Minibinder design against a Bradyrhizobium DUF3658 protein

The target is a DUF3658 domain-containing protein from Bradyrhizobium. Its site combines a helix face and exposed aromatic loop residues with patches of positive and negative charge.

Target sequence: MEDELLQPIYDQYPDLEPPKSKREPVEYICELTWEEVQLPPSVTEERFDEIILSVMKPTWRKTAMMVTYVLDRCKELGLPIEGEAIAARLKVLSEADRIEGIGDLRDWFGSEVRLKD

Starting binder, 92 residues: MSRREELREELREVDDKLYKVGRKIIVEGLKGGDTEALKEFYKKFYNENPEFLLELLKMIRSDPEFYDEVERNWPAVGIAIYIALRLLEKSQ

Structure prediction before any mutation:
Amino acid sequence: MEDELLQPIYDQYPDLEPPKSKREPVEYICELTWEEVQLPPSVTEERFDEIILSVMKPTWRKTAMMVTYVLDRCKELGLPIEGEAIAARLKVLSEADRIEGIGDLRDWFGSEVRLKD
Amino acid sequence: MSRREELREELREVDDKLYKVGRKIIVEGLKGGDTEALKEFYKKFYNENPEFLLELLKMIRSDPEFYDEVERNWPAVGIAIYIALRLLEKSQ
């Protein structure tokens, strides 16, 4: 009931929403947006997308699993890319309908991603 | 109840415990790209639960569809599996 009255305010001003103990995903959700990401000069968006897509499967995985795999791949390639940048790019790819997404991708343990098909 | 169904129930319980106890370490490790604290957390878990992890690794090796299920449903355990597999690869 109280959440219904305040939800329009929280939708517009999410920083005002208090942490919720039973809504733990919000407390640790990545707030980094793609506009805030600075890729290394040697890494284009196209290259980064290729890396992400190369480790993605047509079966559903929690976003946390995808961030883990892409992080490890980037370390293998010597790319100084952090998990928040990966999650921000996953959200862009999902919004562009280039991958499938379920749930709020800022919630790494509650949301899921997969290749289209 | 089959052994597979018993393992699913245990996975749910272990995953929930791993997430509750290690959430901060797991999230911070994934956010910063620094996995050393994350690896140490999972090393401790593995040392305390060696039979569980061994049985789980055997199941995943014999049934790739089960691993898909882990990746979808039990991500804290799934990360533990991945770290264990990566440590084994380094030792070779």

Every complex here is a computed model, and every outcome is a prediction, not a measurement. At the start, binder helix 1 lies against target Tyr28, Trp108 and Phe109. Helix 4 meets the target loop from Lys57 to Lys62, and helix 5 follows the target helix carrying Met65, Thr68, Tyr69 and Asp72. Below, residues belong to the binder unless marked as the target's.

Trial 1. Y19I and R86H versus the starting design: predicted equivalent. Ile19 rests on target Phe109 as tyrosine did. His86 gives up the salt bridges to target Asp72 and Glu76, but Lys90 now pairs with that aspartate, which may compensate.

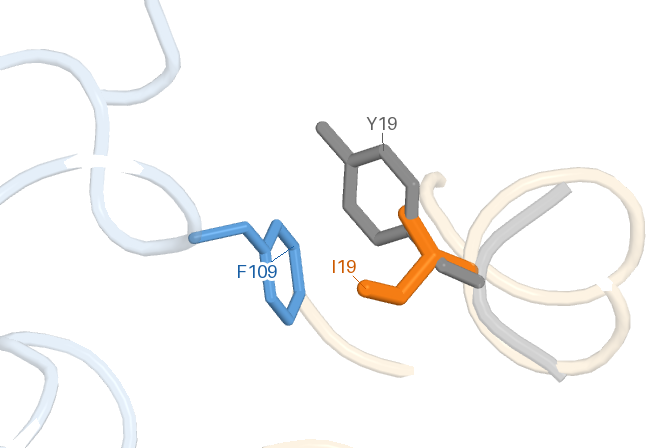
Y19I beside target Phe109, with the old side chain gray, the new one orange and the target blue. Dashes in these pictures mark polar contacts in a single prediction; the description keeps to bonds found in a majority of the models.

Trial 2. R23Q, Y67R, D68F and R86Y. Predicted outcome: a large loss of affinity. Positions 23, 68 and 86 all lose their salt bridges, and Glu71 also parts from target Lys57. Arg67 preserves the hydrogen bond to target Tyr69, so the combined loss of charge pairing is a plausible cause.

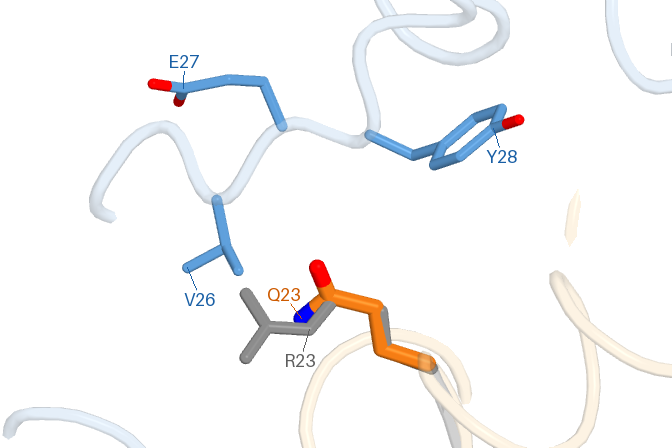
R23Q with target Val26, Glu27 and Tyr28.

Trial 3. The sequence containing G29E and I79Q is predicted to bind far more loosely. Position 29 only grazes target Leu71 either way. Gln79, on helix 5, gains a hydrogen bond to target Thr68, but this may not repay placing a polar amide near target Ala64, Met65 and Phe109. The two effects cannot be separated.

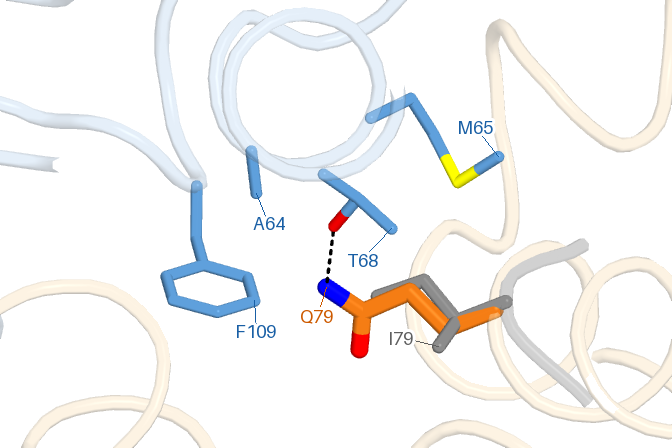
I79Q with target Ala64, Met65, Thr68 and Phe109.

Trial 4. With T35I and D68N in place, predicted binding is stronger than for the running best. On helix 2, Ile35 packs against target Leu71, where threonine only brushed target Lys75. On helix 4, Asn68 swaps the salt bridge to target Lys57 for a hydrogen bond and stays against target Thr59. Added hydrophobic contact may help, though neither substitution is tested alone. Both carry forward.

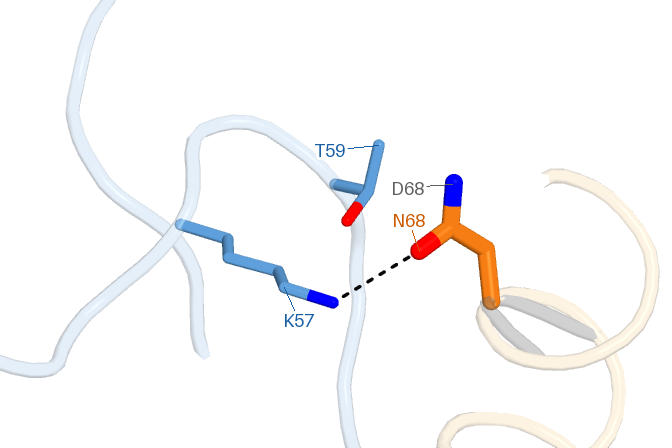
D68N with target Lys57 and Thr59.

Trial 5. The complex bearing L30Q, E71D, R72Q and A76L is expected to be far looser than with the running best. No reliable pose emerges, so the new contacts are unknown. Previously, Leu30 sat against target Val67, Thr68 and Trp108, Glu71 paired with target Lys57 and Arg61, and Arg72 with target Glu112. Changing their polarity, reach and charge may undo several anchors together.

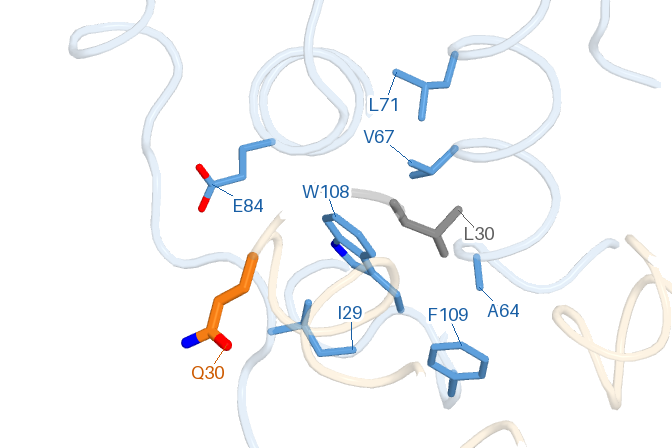
L30Q laid onto the earlier pose, near target Val67, Leu71 and Trp108.

Trial 6. With R23G and P75V installed, the binder is predicted to be inferior. Gly23 cannot keep arginine's salt bridge to target Glu27. Val75 retains target Lys62 and Phe109 but exchanges target Met65 for Ala64. Losing proline's rigid ring may also alter how helix 5 sits.

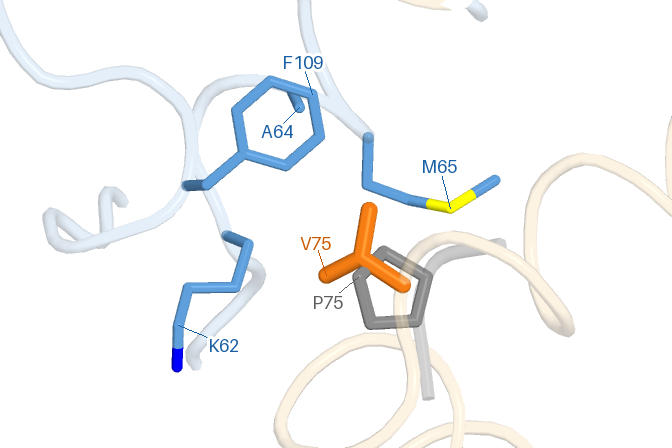
P75V with target Lys62, Ala64, Met65 and Phe109.

Trial 7. K31N, K39R, R72Q and Y82L versus the running best: predicted far worse. Asn31 loses hydrogen bonds to target Ile29 and Gly83, Gln72 reduces the salt bridge with target Glu112 to a hydrogen bond, and Leu82 lacks the hydroxyl that bonded to target Asp72. Position 39 stays off the interface. The polar losses probably add up.

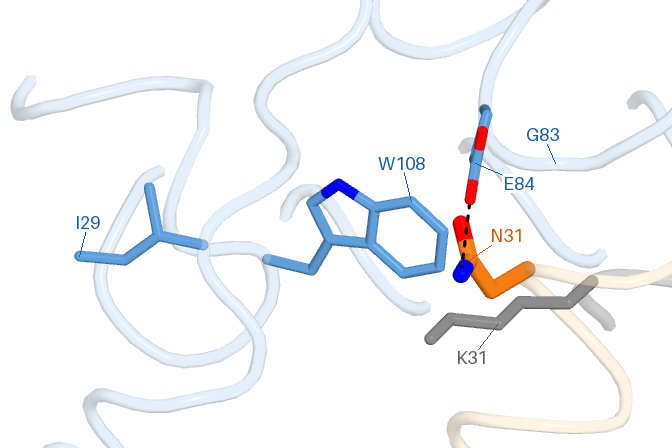
K31N with target Ile29, Gly83, Glu84 and Trp108.

Trial 8. V27P, L54I, I79V and R86E. Predicted outcome: a large loss of affinity. Glu86 puts a negative charge beside target Asp72, formerly arginine's partner, and the smaller Val79 withdraws from target Thr68. Pro27 still meets target Ile29 but may strain helix 1, while position 54 makes no lasting contact. Repulsion and poorer packing could both contribute.

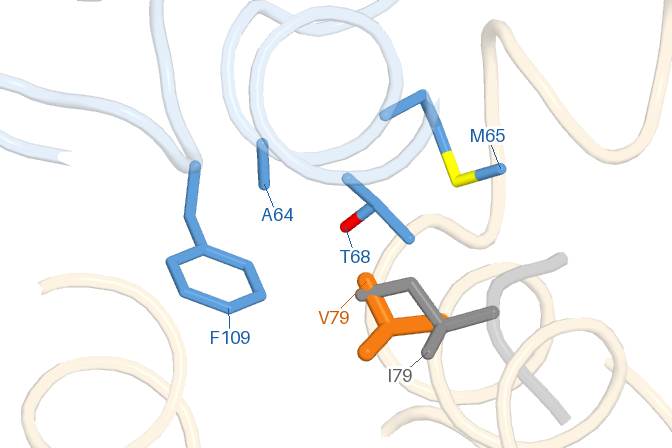
I79V with target Ala64, Met65, Thr68 and Phe109.

Trial 9. The sequence containing K20R and K31Q binds with about the same predicted tightness. Position 20 is peripheral. Gln31 loses the backbone bond to target Gly83 but keeps the hydrogen bond to target Ile29 and the packing against target Glu84 and Trp108, suggesting that positive charge is dispensable here.

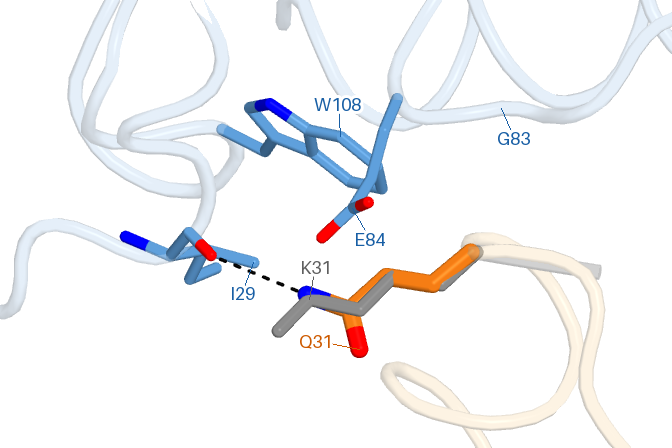
K31Q with target Ile29, Gly83, Glu84 and Trp108.

Trial 10. With F45M and P75V in place, predicted binding is far weaker than for the running best. The binder cannot be placed with confidence. Both variants carrying Val75 fare poorly, which hints that proline's fit against target Lys62, Met65 and Phe109 matters. Phe45 has no stable target contact in the running best, so contacts do not explain the steeper drop.

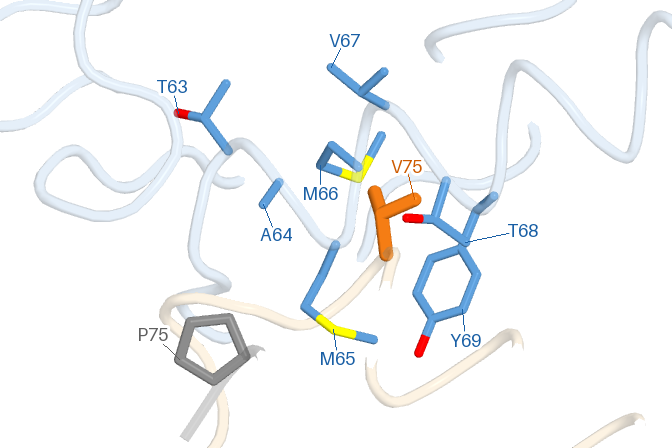
P75V laid onto the earlier pose, beside target Thr63 through Tyr69.

Trial 11. The complex bearing V27L, G32N, E71M and R72K is expected to be much looser than with the running best. Met71 keeps some packing but loses the salt bridges to target Lys57 and Arg61 and the hydrogen bond to target Tyr69. Lys72 still pairs with target Glu112, yet neither position now bonds to target Lys62. These losses apparently outweigh Leu27 reaching target Phe109 and Asn32 brushing target Glu82.

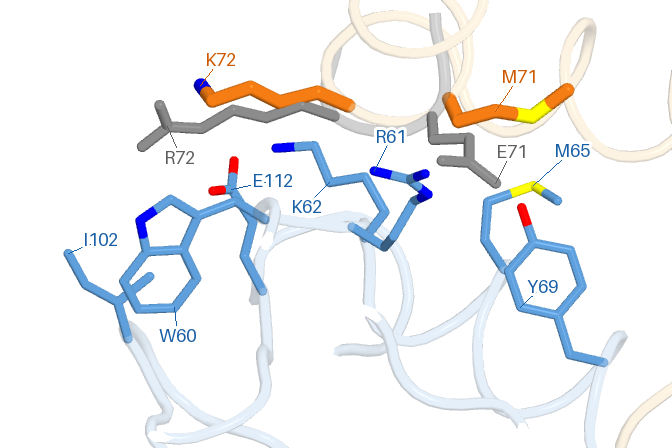
E71M and R72K with target Trp60, Arg61, Lys62, Tyr69 and Glu112.

Trial 12. With V27F and A37L installed, the binder is predicted to be inferior. Phe27 spreads beyond target Ile29 onto target Tyr28, Cys30 and Trp108, while Leu37 finds no partner. Lys31 loses its hold on target Ile29, so the larger ring may displace more than it adds in this setting.

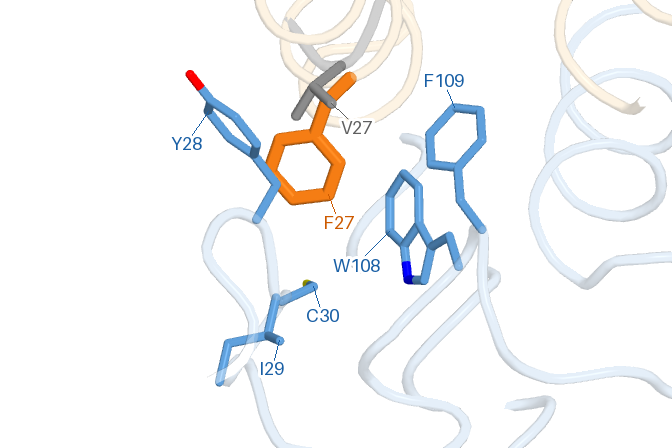
V27F with target Tyr28, Ile29, Cys30, Trp108 and Phe109.

Trial 13. Y19D and V27M versus the running best: predicted equivalent. Asp19 nearly leaves target Phe109, while Met27 moves from target Ile29 onto target Tyr28, Trp108 and Phe109. Packing lost and gained on this aromatic patch may balance. Neither substitution is kept.

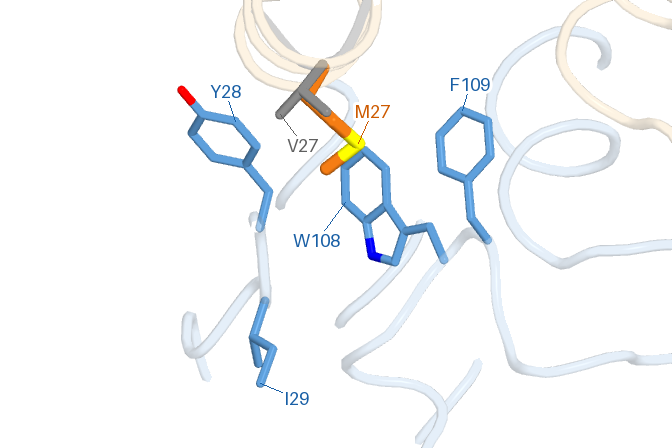
V27M with target Tyr28, Ile29, Trp108 and Phe109.

Trial 14. L30I, Y67F, N68E and N73H. Predicted outcome: a loss of affinity. Ile30 no longer meets target Thr68, Phe67 loses the hydrogen bond to target Tyr69, and Glu68 loses the one to target Lys57 without forming a salt bridge. Position 73 remains marginal. New Val21 contacts with target Leu6 and Tyr10 seem insufficient to compensate.

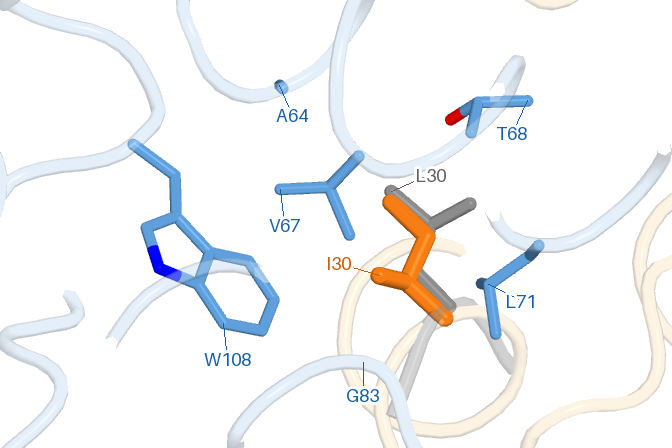
L30I with target Val67, Thr68, Gly83 and Trp108.

Trial 15. The sequence containing R23G, V27F, A37L and E40K is predicted to bind more tightly. The pose shifts, bringing helix 2 against the target's N-terminal region. Leu37 meets target Tyr13, and Lys40 lies on target Ile9 and hydrogen-bonds to target Gln12, where neither position had a steady partner before. Gly23 gives up the salt bridge to target Glu27, while Phe27 covers target Tyr28, Ile29, Cys30, Trp108 and Phe109. Since V27F and A37L lose ground in trial 12, R23G, E40K or both make the difference, perhaps by making room for the shift or securing it. All four carry forward.

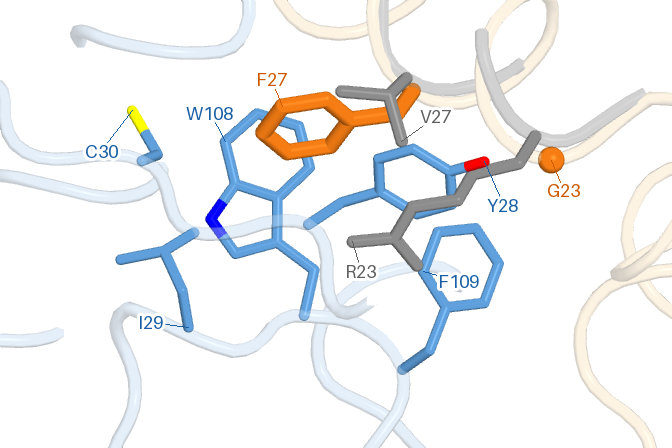
V27F and R23G with target Tyr28, Ile29, Cys30, Trp108 and Phe109.

Trial 16. With V21K, E28R, L30M and K44R in place, predicted binding is weaker than for the running best. Position 21 loses target Met1, position 28 loses target Leu16, and position 44 loses target Leu5, Leu6 and Ile9. Met30 keeps target Gly83 and Trp108, so a weakened hold on the target's N-terminal region is the likelier explanation.

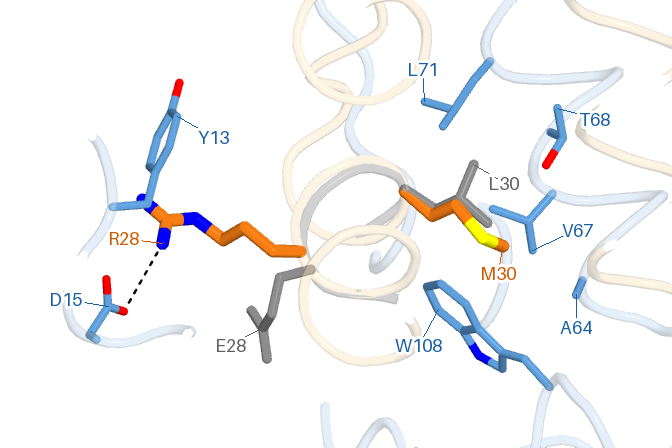
L30M and E28R with target Tyr13, Asp15, Ala64, Val67 and Trp108.

Trial 17. The complex bearing K24I and F41M is expected to be looser than with the running best. Ile24 retains target Tyr28 but no longer reaches target Leu16. Met41 loses the ring's packing against target Met1, Leu6 and Ile9. This again suggests that the N-terminal surface contributes.

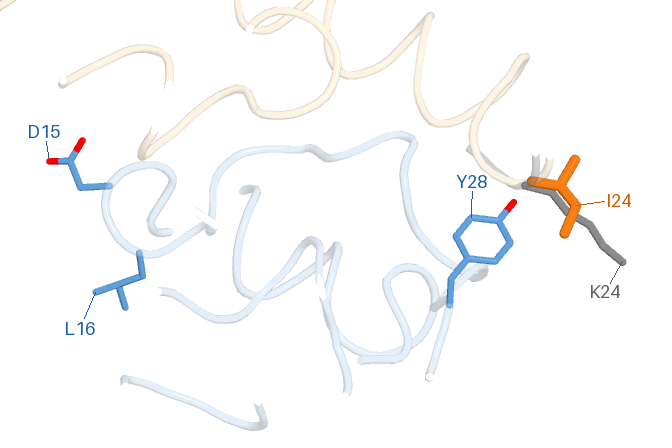
K24I with target Asp15, Leu16 and Tyr28.

The overall best is the design from trial 15, carrying R23G, V27F, T35I, A37L, E40K and D68N. It is predicted to bind better than the start, with a confidently modelled interface.

Final sequence: MSRREELREELREVDDKLYKVGGKIIFEGLKGGDIELLKKFYKKFYNENPEFLLELLKMIRSDPEFYNEVERNWPAVGIAIYIALRLLEKSQ

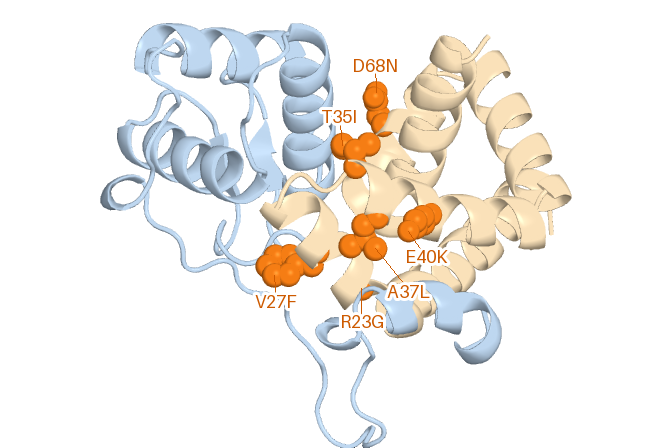
The final complex, with the target pale blue, the binder pale orange and side chains that differ from the start as orange spheres.

The predictions favor hydrophobic coverage by helices 1 and 2: Leu30 against target Thr68 and Trp108, Ile35 against target Leu71 and, in the shifted pose, Phe27 across the aromatic patch. That pose also sets Leu37, Phe41 and the long side chains of Lys24, Lys40 and Lys44 on the target's N-terminal region.

On helices 4 and 5, they favor matched polar groups: glutamate at 71 for target Lys57 and Arg61, arginine at 72 for target Glu112, hydrogen-bonding Tyr67, Asn68 and Tyr82, and a positive charge near target Asp72. Nonpolar Pro75 and Ile79 suit the surface around target Met65 and Thr68.

They disfavor an acid at 86, polar residues at 30 or 79, valine at 75 and removal of the polar network at 71 and 72. Because every trial combines substitutions, these preferences are inferences, and a side chain's predicted value can change with its neighbors.